# Reading the interface of a minibinder and a bacterial aspartyl protease

Our target is a bacterial aspartyl protease.

Target sequence: MTEITVETANPQDRAHWRSLKVIADTGAIFSVLPRAILEELSIAPYAEETFYLADGREIHRQLGDIFLRIDGKERTVPTIFGEPTDTPLLGVTALEILGFTVDPRSQKLEPTKMLLL

Starting minibinder sequence: MPDFRAILLDLARRFANLPDDAREGLRVLRLLERYSRIARRDGDRRNSGNLRVAADFHRRRHADAIERAQ

All the structures here are computed models, and the binding outcomes drawn from them are predictions rather than measurements.

## Helix 3 and the target's strands

We begin with G49V+I66L, both in the binder's third helix, and the predicted affinity moves sharply upward. Binder Gly49 has no lasting contact with the target, whereas a valine there lies against target Glu49, Phe51 and Tyr52. Position 66 stays off the interface. The valine plausibly covers bare strand surface and steadies the helix, though the mutations arrive together and we cannot divide the credit. We carry both forward as the running best.

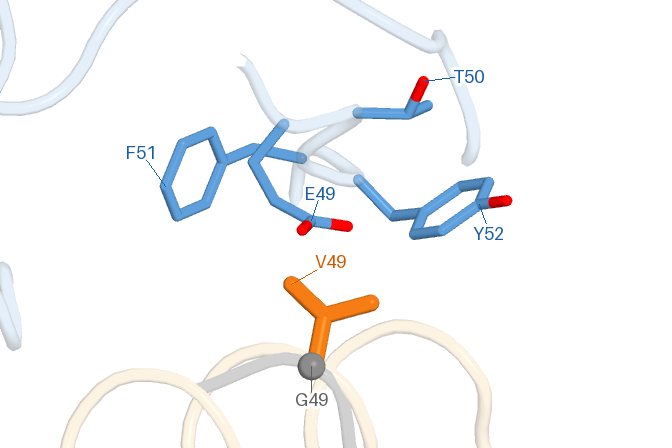
G49V beside target Glu49, Thr50, Phe51 and Tyr52, with the old side chain in gray, the new one in orange and target residues in blue. Dashes in these pictures mark polar contacts in a single prediction; only those that persist from model to model count as bonds in the text.

The F57L+R60M form is predicted to perform far worse than the running best. Consider what it gives up. Binder Phe57 rests against target Asp65, Thr76, Val77, Pro78 and Ile97, while binder Arg60 makes a salt bridge to target Asp65 and a hydrogen bond to target Tyr46. The variant cannot be placed reliably, so we can only infer that the ring, the charge or both are missed.

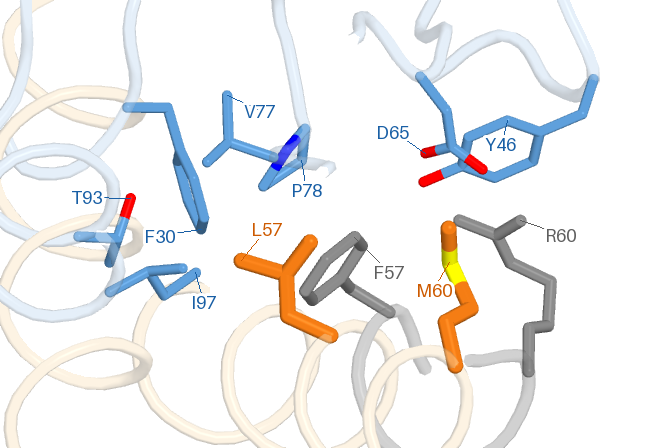
F57L+R60M, laid onto the earlier design's pose, near target Tyr46, Asp65, Val77, Pro78 and Ile97.

The computed effect of V53S on binding, judged against the running best, is a large reduction. Binder Val53 sits among target Phe30, Phe51 and Leu63, a thoroughly hydrophobic patch. With serine, the model finds no trustworthy binding arrangement. A small polar side chain presumably leaves that patch poorly filled, and this time a single mutation is responsible.

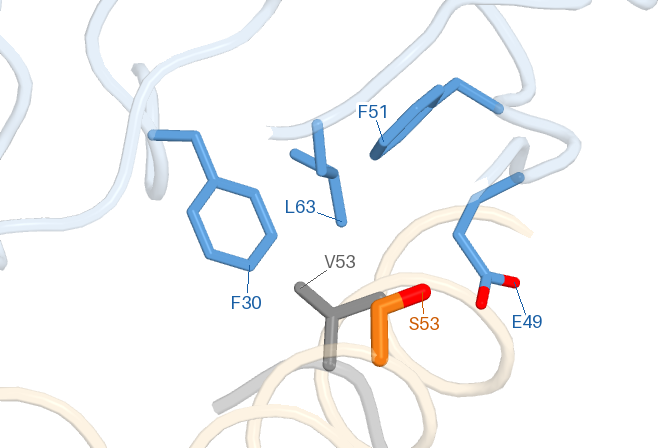
V53S with target Phe30, Glu49, Phe51 and Leu63.

## Around the target's helix and neighboring strands

The A12V variant is expected to bind much more strongly. In the binder's first helix, Ala12 only grazes target Glu96, but valine reaches Thr93 and Ile97 on the target's helix. Nearby, binder Ala16 gains a backbone hydrogen bond with target Arg75 and contact with target Ile97. A little more nonpolar bulk seems to seat the helices together, and Val12 joins the running best.

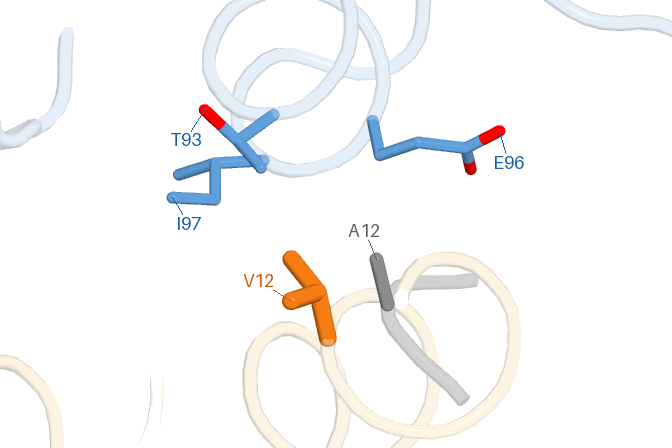
A12V with target Thr93, Glu96 and Ile97.

A16E+F57V+R60N leaves us with a much weaker predicted binder. Binder Glu16 does form a salt bridge with target Arg75, in place of the backbone hydrogen bond. But of the phenylalanine's partners, binder Val57 keeps only target Pro78, and binder Asn60 offers target Asp65 a hydrogen bond instead of a salt bridge. We cannot single out a culprit, but a new charge pair evidently does not guarantee a better interface.

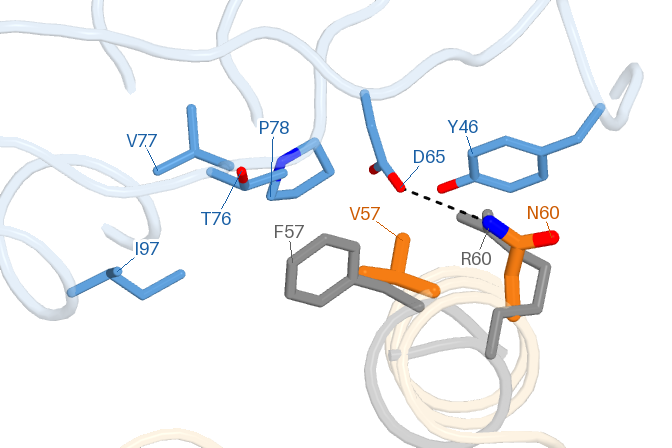
F57V+R60N with target Tyr46, Asp65, Thr76, Val77, Pro78 and Ile97.

Under N50D+V53F, the modelled affinity moves downward. Binder Phe53 keeps the valine's partners and extends to target Pro78 and Ile80, while binder Asp50 stays by target Phe30 but loses target Ile29. Meanwhile, the binder's first helix loses its hydrogen bonds to target Thr26 and Arg75. Perhaps the larger ring shifts the binder, or perhaps a carboxylate is unwelcome beside nonpolar residues.

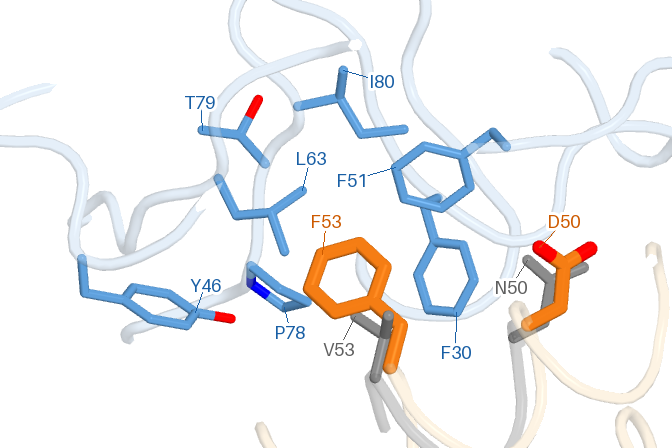
N50D+V53F with target Phe30, Phe51, Leu63, Pro78 and Ile80.

## Along helix 3 and behind the interface

Against the target, the R61Q form is predicted to perform on a par with the running best. Binder Arg61 touches target Thr76 and lies near another positive charge, target Arg14. Glutamine keeps the contact and removes the possible repulsion, although binder Arg60 loses its hydrogen bond to target Tyr46. These effects may be small or may cancel, and Arg61 stays in the binder.

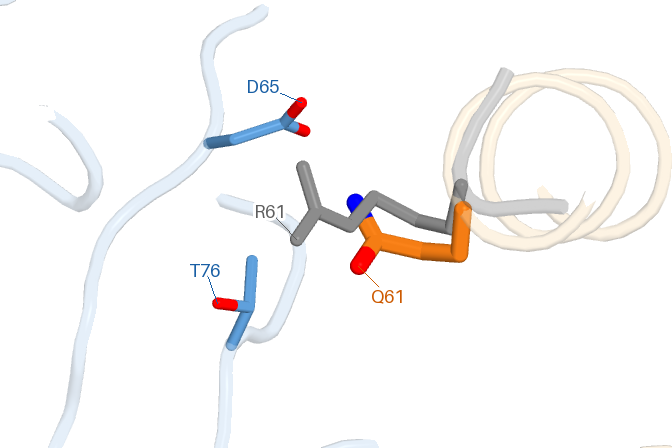
R61Q with target Asp65 and Thr76.

The effect of R23E+R61M+E67A on predicted binding is neutral. Binder Met61 touches target Thr76 just as arginine does, and binder positions 23 and 67 do not engage the target before or after. So position 61 appears to accept charged, polar and nonpolar side chains alike. None of these mutations is kept.

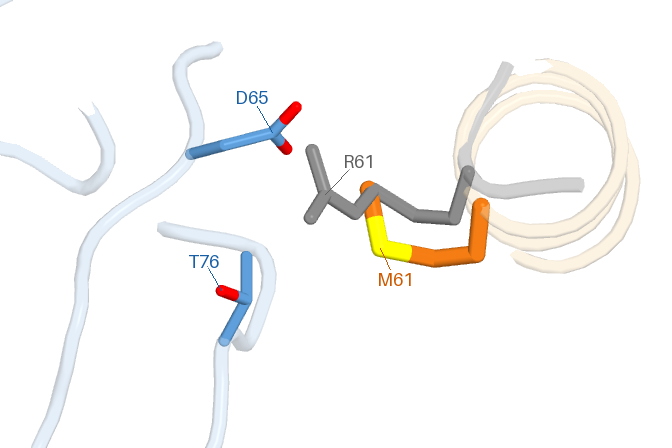
R61M with target Asp65 and Thr76.

The V49T+F57Q variant is expected to bind far less strongly. Threonine, similar in shape to valine, preserves the contacts at binder position 49. Binder Gln57, however, touches only target Phe30 and Pro78, letting go of Asp65, Thr76, Val77 and Ile97, and hydrogen bonds to target Arg75 and Tyr46 disappear elsewhere. Suspicion falls on the missing ring, although neither mutation is tested alone.

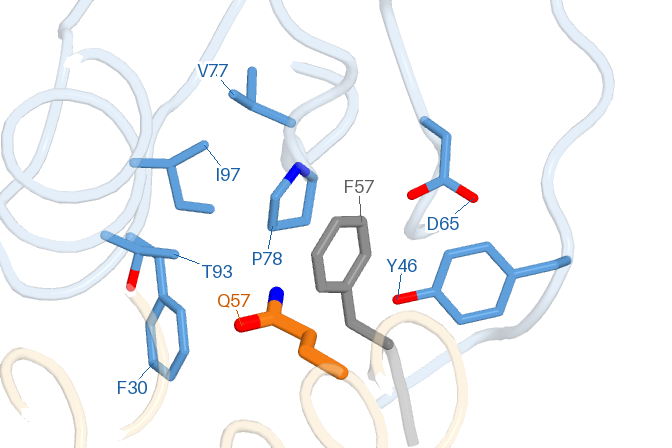
F57Q with target Phe30, Asp65, Val77, Pro78 and Ile97.

F15G+G25A+L66I leaves the design a stronger binder in the prediction. None of these positions holds a contact with the target, before or after. Elsewhere, binder Leu9 picks up target Glu96, and binder Arg61 leaves target Thr76 and lies near target Arg75. The contacts do not really explain the gain. Alanine might stabilize the binder's second helix, but that is conjecture. All three mutations enter the running best, returning position 66 to isoleucine.

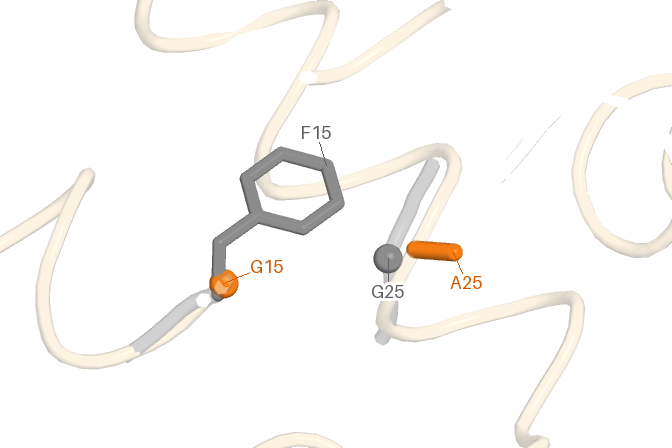
F15G+G25A, with no target residue close enough to be drawn.

## The surface around target Tyr52 and Phe30

Under R46L, the predicted affinity barely moves. Binder Arg46 hydrogen-bonds to the backbone of target Tyr52 and stretches along target Tyr52, Leu53 and Ala54. Leucine keeps only the nonpolar contact with the tyrosine. The arginine's extra interactions apparently add little, perhaps because water competes for them. The running best is unchanged.

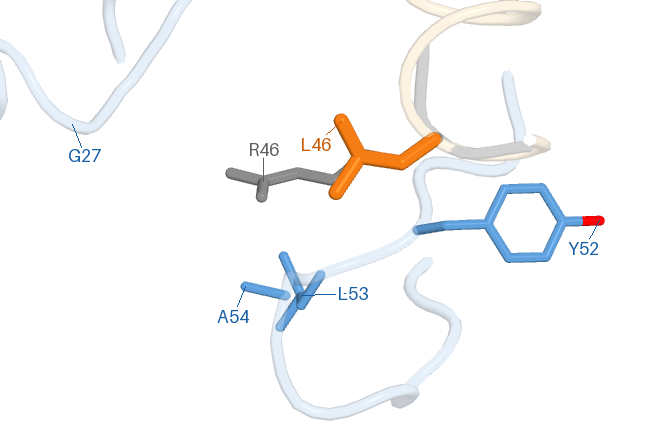
R46L with target Gly27, Tyr52, Leu53 and Ala54.

The R23E+R45K+D64E form performs, in the model, about as well as the running best. Binder Lys45 leans on target Tyr52 as arginine does, which makes sense for another long, positive side chain. Binder positions 23 and 64 remain off the interface, and we carry nothing forward.

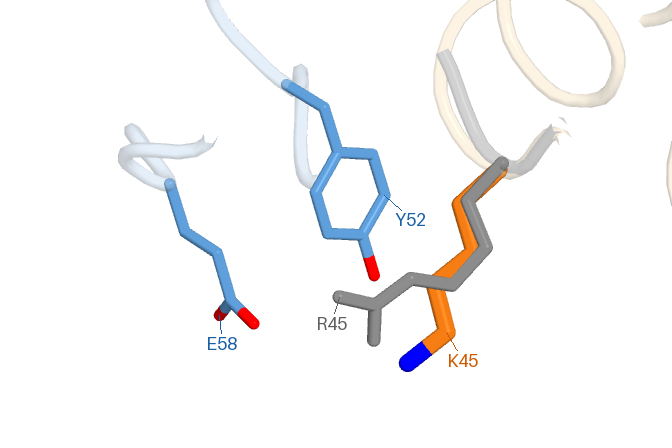
R45K with target Tyr52 and Glu58.

Judged against the running best, the predicted effect of V49Y+N50L is a reduction in binding. Binder Tyr49 meets target Thr50 and Tyr52 but gives up target Glu49 and Phe51. Binder Leu50 keeps target Ile29 and Phe30 and adds Phe51, while binder Arg46 loses target Leu53 and Ala54. Tyrosine may be too large to sit where valine does, though the leucine could also contribute.

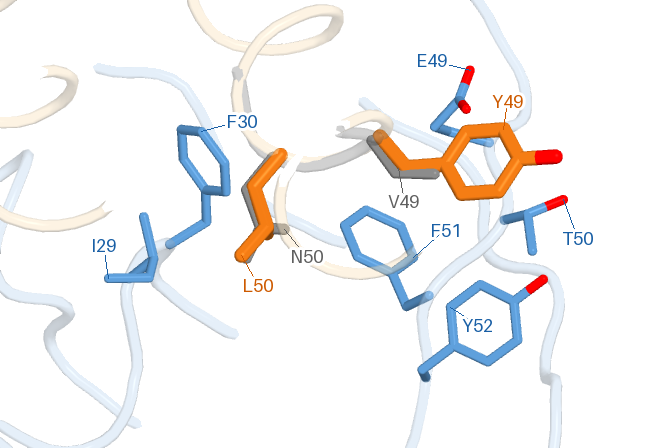
V49Y+N50L with target Ile29, Phe30, Glu49, Thr50, Phe51 and Tyr52.

The R46E+R61Q variant is expected to bind about as strongly as the running best. Binder Glu46 still touches target Tyr52, without the backbone hydrogen bond or the reach to target Leu53 and Ala54. Binder Gln61 meets target Thr76. Even a reversed charge seems tolerated at binder position 46, but neither mutation is retained.

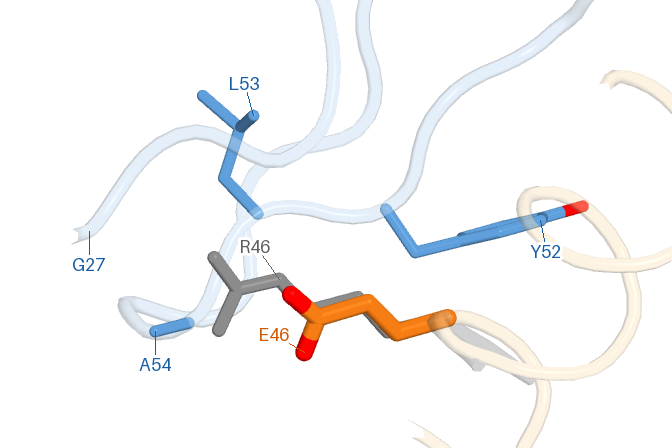
R46E with target Gly27, Tyr52, Leu53 and Ala54.

R5Y+V53F+A54M gives a weaker predicted binder. Binder Tyr5 stays against target Ile29 but loses the arginine's hydrogen bond to the backbone of target Thr26. Binder Phe53 adds target Pro78, and binder Met54 reaches target Phe30, Pro78 and Thr93, where alanine merely brushes Phe30. Notice that both enlarged side chains converge on the same proline. Crowding, the lost hydrogen bond or both may outweigh the added contact.

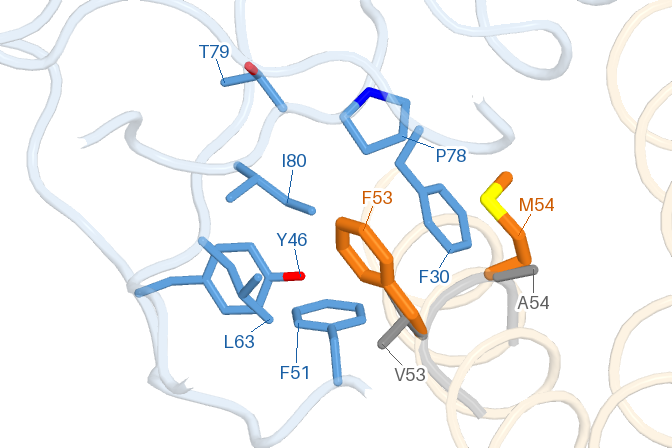
V53F+A54M with target Phe30, Phe51, Leu63 and Pro78.

Under A16L+R46M+V49Y, the computed affinity drops steeply. No dependable complex emerges, so we have only the old contacts to reason from. Binder Ala16 sits close against target Arg75 and Ile97, and binder Val49 against target Glu49, Phe51 and Tyr52. Since binder position 46 tolerates other replacements beside target Tyr52, excess bulk at binder position 16 or 49 is the likelier explanation.

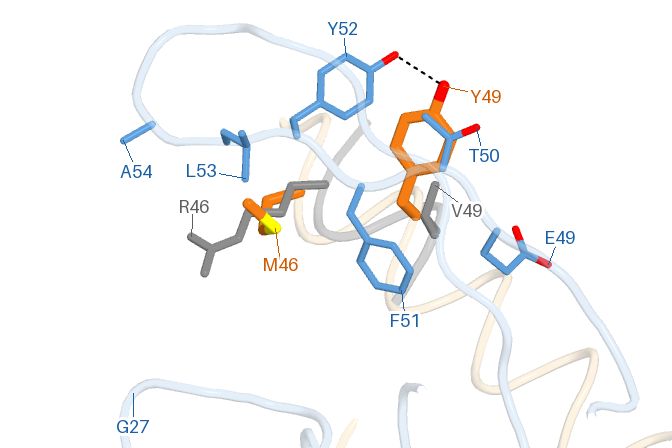
R46M+V49Y with target Glu49, Thr50, Phe51, Tyr52, Leu53 and Ala54.

## The whole interface

The best design overall carries A12V+F15G+G25A+G49V relative to the start. It is predicted to bind far better than the starting design, and its interface is modelled with confidence.

Final minibinder sequence: MPDFRAILLDLVRRGANLPDDAREALRVLRLLERYSRIARRDGDRRNSVNLRVAADFHRRRHADAIERAQ

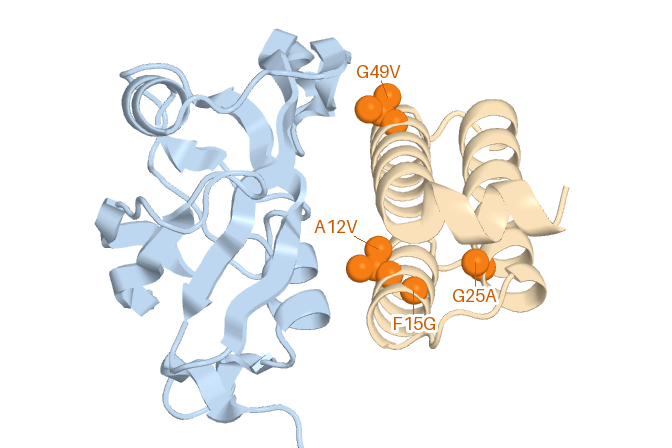
The whole final complex, with the target in pale blue, the binder in pale orange and side chains that differ from the start as orange spheres.

So what does this target want? On the binder's third helix, the predictions favor compact hydrophobic side chains, with Val49 against the strand bearing target Phe51 and Tyr52, and Val53 among target Phe30, Phe51 and Leu63. Further along, they favor the broad ring of binder Phe57 by target Pro78, and the positive charge of binder Arg60 facing target Asp65, though these two are only ever changed alongside other mutations.

On the binder's first helix, they favor Val12 against target Thr93 and Ile97. More tentatively, they support keeping binder Ala16 small beside target Arg75, binder Arg5 within reach of the backbone of target Thr26, and, back on the third helix, binder Asn50 by target Ile29 and Phe30. Binder positions 46 and 61 are permissive, position 45 accepts lysine, and residues away from the interface can still matter.

The predictions argue against a small polar residue at binder position 53, and against combinations that remove the ring at 57 or put large aromatics at 49 or 53. They favor side chains sized to fit each patch, even when a bigger one would touch more of the target.